# Fitting a minibinder to anaerobic ribonucleoside-triphosphate reductase-activating protein

The binder covers a surface made mostly of loops on its target, anaerobic ribonucleoside-triphosphate reductase-activating protein. Methionine, leucine and aromatic side chains lie there among aspartates, and the 76-residue minibinder faces them with helices 3 and 4 and the loop between. All structures and binding effects here are computed predictions, and none has been measured.

Target sequence: MPKWQKLRKGNPCKMRYHNITKDDMLNGDGLRAVLWVAGCTHKCKGCHNPVTWDIEGGIPFDDAAKEELFEAIKPDYISGVTFSGGDPLHPANHVEVAVLAKEIKETFPNKTIWLYTGFCWDEIKTLDVVKYCDVIVDGPFVQEEFDGKLHWKGSKNQRVIDVQETLRRKEIVLCEF

Starting binder: QKSPLEDFREELAELLEEKGGDPETLRKNAAEIVKEVVKEMRKNFTFDFEDRREMQELSQEFVREIIKAMEEIASQ

## K43R, R52P and I67L

What do K43R in helix 3 and R52P and I67L in helix 4 do to the starting design? Predicted affinity rises, and this variant becomes the best design so far.

Position 43 has no lasting contact before or after. Pro52 gives up the arginine's contact with target His48, while Leu67 keeps target Tyr77 but leaves Asp23. These losses do not explain the gain.

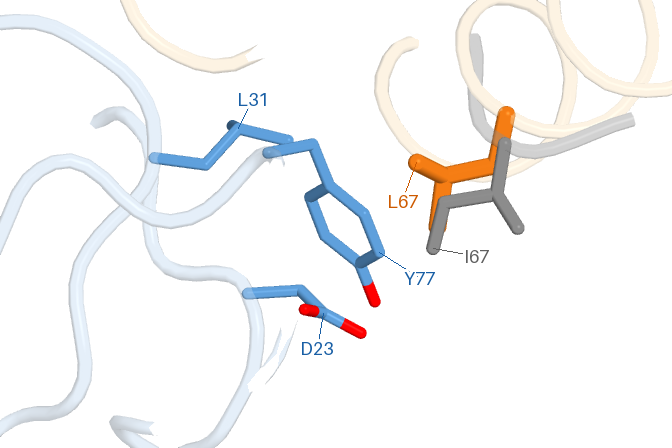
I67L beside target Asp23, Leu31 and Tyr77, with the old side chain gray, the new one orange and target residues blue. In every panel, a dashed line is a polar contact in that particular model; only those that persist from model to model count as bonds in the text.

## R42H and F62H

How does the binder take two histidines, R42H and F62H? The pair is computed to be unfavorable and is dropped.

His42 in helix 3 preserves the arginine's hydrogen bond to the backbone of target Met25, along with its contacts to Met25 and Trp152. In helix 4, His62 loses the phenylalanine's contact with Met25. A more polar ring may suit that methionine less well, though either replacement could be responsible.

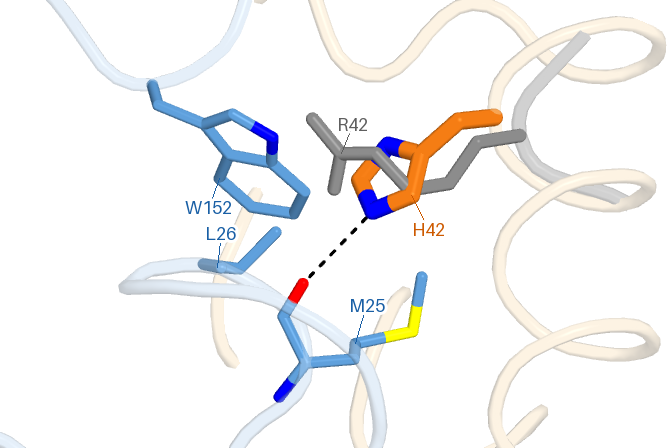
R42H with target Met25, Leu26 and Trp152.

## V34F and K39V

What follows from V34F and K39V, both in helix 3? They are predicted to be harmless but bring no gain, so neither is kept.

Phe34 loses the valine's contact with target Leu31, whereas Val39 newly reaches target Asp29. Binder Ala30 leaves target Asp76 and Tyr77, while binder Lys35 picks up Tyr77 and Ser79. Gains and losses may roughly cancel.

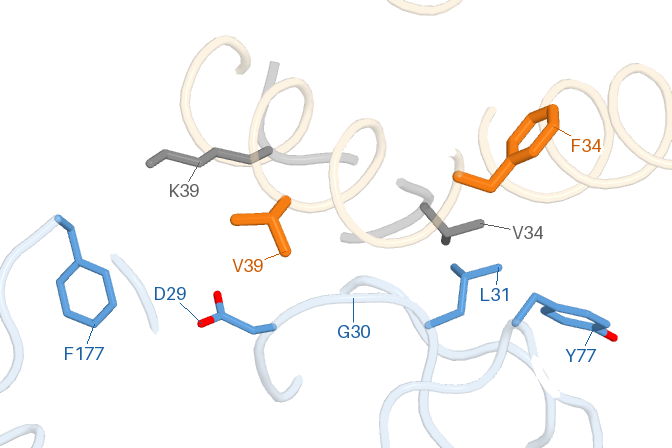
V34F and K39V with target Asp29, Gly30, Leu31, Tyr77 and Phe177.

## A31W, V63I and L67F

What happens when A31W, V63I and L67F enlarge three side chains? Predicted affinity falls sharply, and the variant is set aside.

Binder Trp31 still touches target Asp76 and Tyr77 but lacks alanine's backbone hydrogen bond to Asp76. Ile63 loses target Asp23, which Phe67 gains. Binder Ala30 and Val34 also lose contacts, suggesting that the combined bulk displaces helix 3.

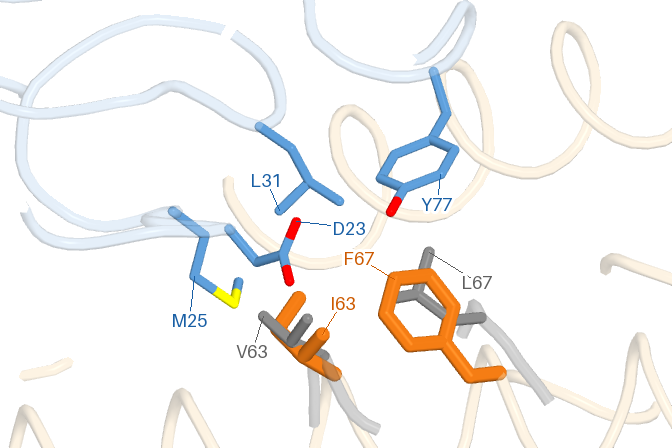
V63I and L67F with target Asp23, Met25, Leu31 and Tyr77.

## R42L, F47L and S59E

Where do R42L, F47L and S59E lead? By the model, this variant is far less likely to bind, and it is discarded.

No reliable bound arrangement emerges, so only the old contacts offer clues. All three original residues touch target Met25, and loop residue Phe47 and helix 4's Ser59 also meet target Leu26. Putting a charged glutamate against these nonpolar groups is one plausible cost.

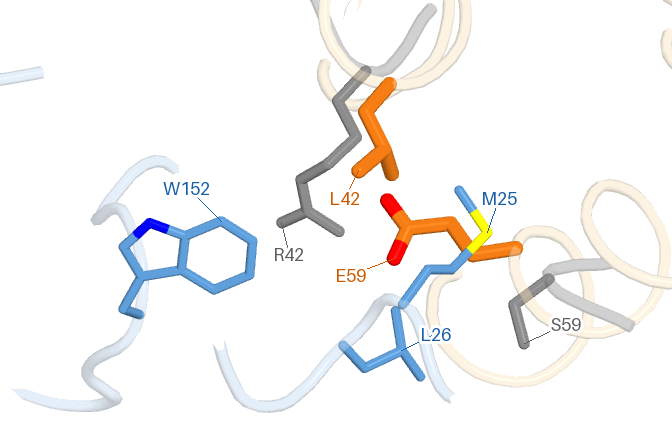
S59E and R42L with target Met25, Leu26 and Trp152.

## A31H, K39F and D48E

How do A31H, K39F and D48E fare? Together they are predicted to be very harmful, and none is retained.

Binder His31 trades the backbone hydrogen bond with target Asp76 for a bond to Ser79. Phe39, like the lysine, finds no regular partner. In the loop, the longer Glu48 loses aspartate's contact with target Gly148. These modest changes do not readily explain so large a drop.

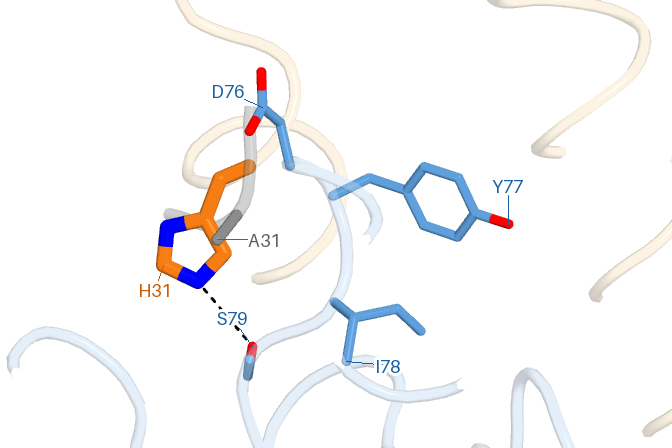
A31H with target Asp76, Tyr77, Ile78 and Ser79.

## A31R and F62L

And what of A31R with F62L? Predicted affinity is about unchanged, so the best design so far stands.

Binder Arg31 also gives up the bond to target Asp76, which therefore seems dispensable. It bonds to the backbone of target Asn110 but approaches the like charge of Lys111, effects that may offset each other. Leu62 only grazes target Met25, so a ring at binder position 62 does not appear essential.

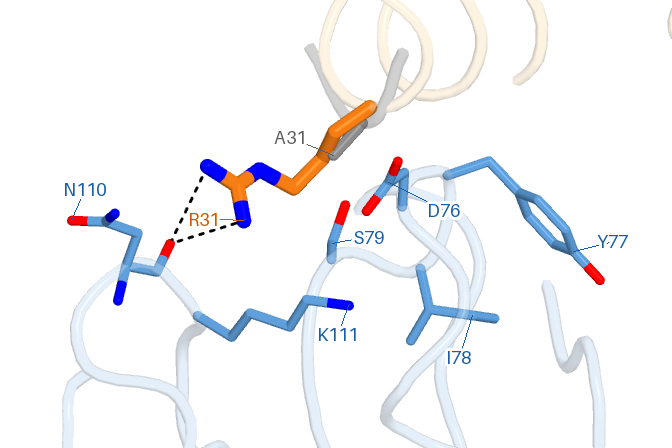
A31R with target Asp76, Tyr77, Ser79, Asn110 and Lys111.

## F47Y, D48H and V63I

What comes of F47Y and D48H in the loop, joined by V63I? The variant is expected to be a much weaker binder and is left behind.

Tyr47 loses the phenylalanine's contacts with target Met25 and Leu26, perhaps because its hydroxyl fits that oily patch poorly. The binder's new His48 leaves target Gly148, and its Ser59 parts from Leu26. Ile63 keeps valine's partners, which points toward the loop without clearing V63I.

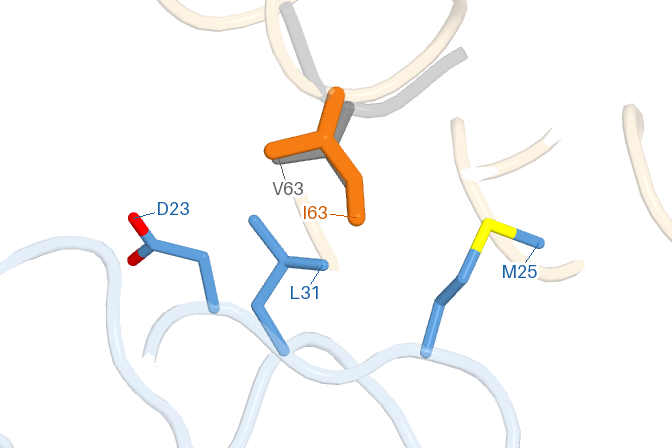
V63I with target Asp23, Met25 and Leu31.

## A30E, V34R and F62W

Which way do A30E, V34R and F62W move the prediction? They are computed to be strongly unfavorable and are not adopted.

The model cannot place this variant with confidence. Beforehand, Ala30 lies against target Asp76 and Tyr77, Val34 against target Leu31, and Phe62 against target Met25. An acid beside an aspartate, a charge beside a leucine and a bulkier ring could each contribute.

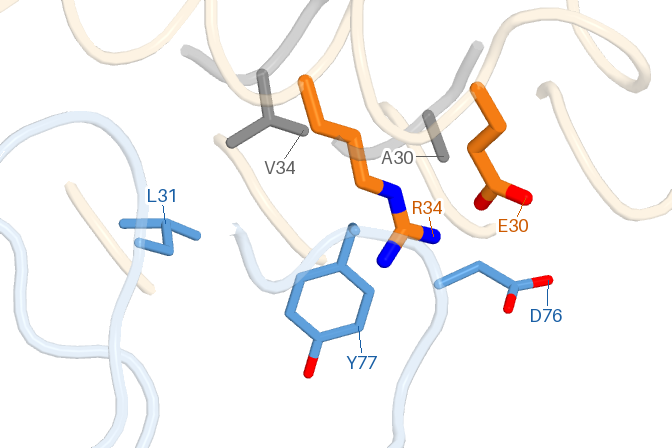
V34R and A30E laid onto the earlier design's pose, with target Leu31, Asp76 and Tyr77.

## R42Y, Q56R and V63F

What is the effect of R42Y, Q56R and V63F? Predicted affinity falls steeply, leaving the best design so far in place.

Tyr42 keeps the hydrogen bond to target Met25, and position 56 still only brushes target Leu26. Phe63 exchanges Met25 for target Tyr77, while binder Val38, Phe47 and Leu67 each lose a contact. A large ring in valine's central spot may disturb the surrounding fit.

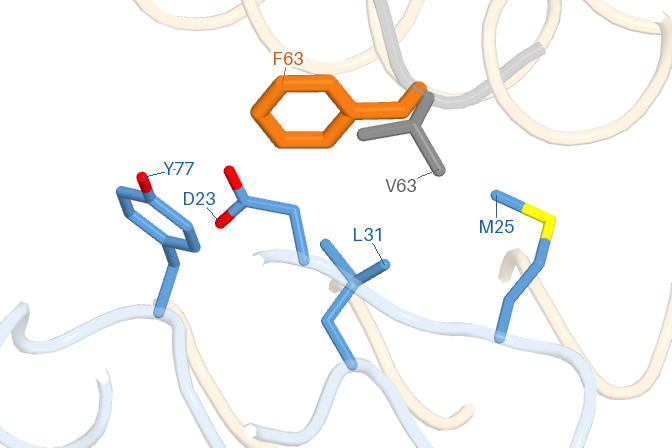
V63F with target Asp23, Met25, Leu31 and Tyr77.

## A30P and K35R

How does the design respond to A30P and K35R in helix 3? The pair is predicted to be helpful, and both replacements join the best design so far.

Pro30 meets target Asp76 and Tyr77 as alanine does. Arg35 preserves the salt bridge to target Asp29 and the contact with Gly30, and binder Met41 gains target Met25. Proline may steady the start of the helix, and arginine's broad charged group may pair better with aspartate, but their contributions cannot be separated.

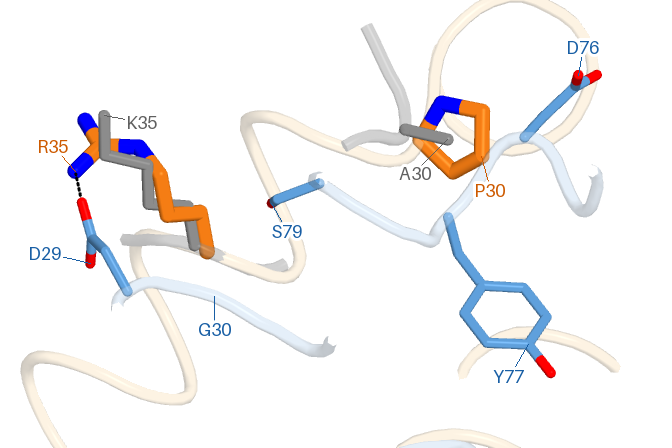
K35R and A30P with target Asp29, Gly30, Asp76, Tyr77 and Ser79.

## F49D and E65D

What do two aspartates, F49D in the loop and E65D in helix 4, bring? The model makes this variant less likely to bind, and it is not kept.

Asp49 gains a contact with target Phe146, and position 65 has no lasting partner either way. The contacts do not account for the decline; aspartate's poor fit in helices is one possibility.

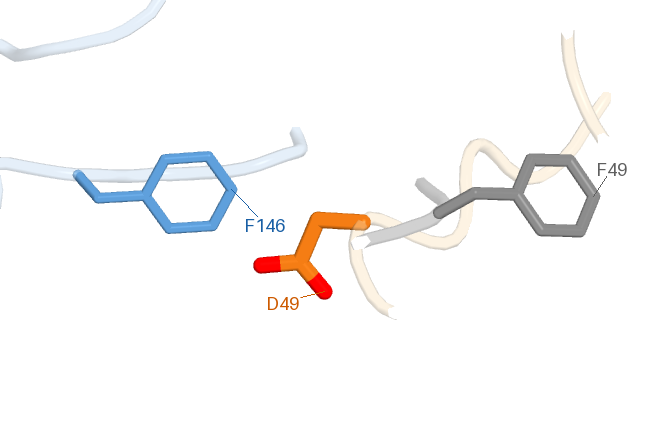
F49D with target Phe146.

## A31Q and E50L

How does the combination of A31Q and E50L compare? It is computed to be roughly neutral and is not carried forward.

Binder Gln31 replaces the bond to target Asp76 with one to the backbone of Ile78 and also touches Ser79, apparently an even trade. Loop position 50 makes no sustained contact with either side chain.

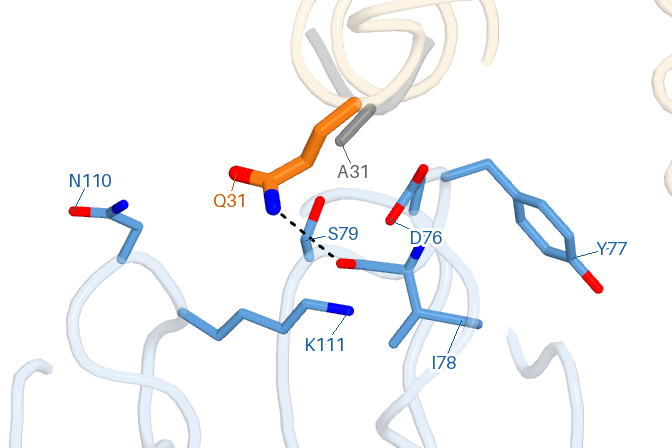
A31Q with target Asp76, Tyr77, Ile78 and Ser79.

## A31G, V38Y and R42F

What if helix 3 carries A31G, V38Y and R42F? A far weaker binder is expected, and the variant is dropped.

Its placement on the target is uncertain. Val38 normally nestles against target Met25 and Leu31, where tyrosine may be too large. Phenylalanine's side chain cannot supply Arg42's hydrogen bond, and glycine may loosen the helix.

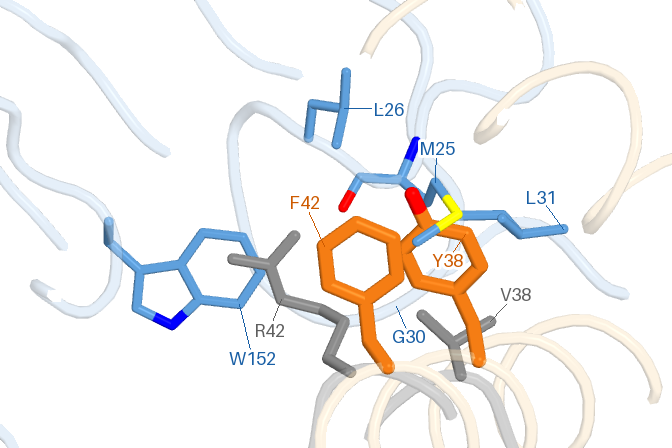
V38Y and R42F laid onto the earlier design's pose, with target Met25, Leu26, Gly30, Leu31 and Trp152.

## R35Q, R42S and M55L

What results from R35Q, R42S and M55L? The set is predicted to be very harmful and is rejected.

Neutral Gln35 loses the salt bridge to target Asp29 and bonds to Asp76 and Ser79 instead. Short Ser42 keeps target Trp152 but loses Met25, hydrogen bond included. Leu55 in helix 4 retains target Leu26. The new bonds seem not to make up for what the two arginines provide.

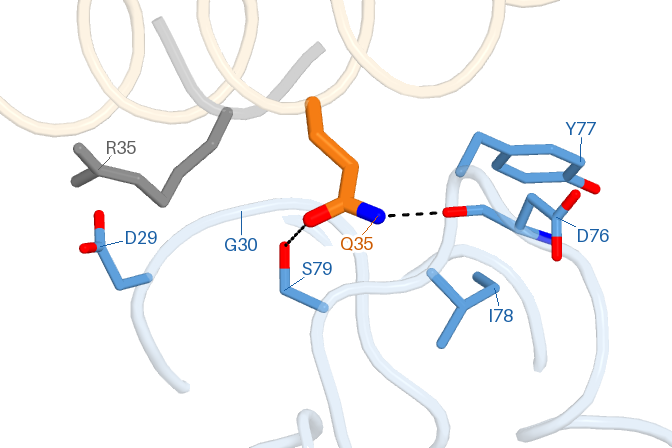
R35Q with target Asp29, Gly30, Asp76, Tyr77 and Ser79.

## The resulting design

The overall best carries A30P, K35R, K43R, R52P and I67L. It is expected to be a much stronger binder than the start, and its interface is modelled with confidence.

Final sequence: QKSPLEDFREELAELLEEKGGDPETLRKNPAEIVREVVKEMRRNFTFDFEDPREMQELSQEFVREILKAMEEIASQ

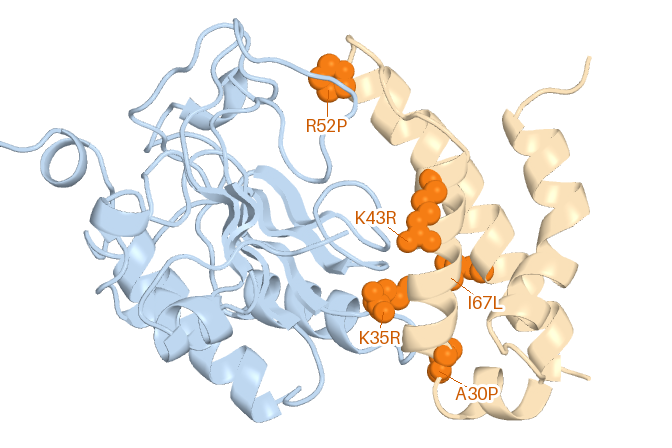
The whole final complex, with the target pale blue, the binder pale orange and side chains that differ from the start as orange spheres.

## What this target wants

The predictions favor close, largely nonpolar cover for target Met25, Leu26 and Leu31. The binder supplies compact valines at 34, 38 and 63, methionines at 41 and 55, Phe47 and a small Ser59. Around this center, the favored design sets Pro30 and Leu67 against target Tyr77, Arg35 against target Asp29, and Asp48 against target Lys149, while Arg42 donates a hydrogen bond to the Met25 backbone.

Binder position 31 accommodates alanine, glutamine or arginine, whereas variants with a ring or glycine there fare poorly. The predictions also argue against added bulk at 38 or 63, charge at 34 or 59, and replacing Phe47, Asp48 or Arg42. Because every variant combines replacements, these preferences at single positions remain inferences.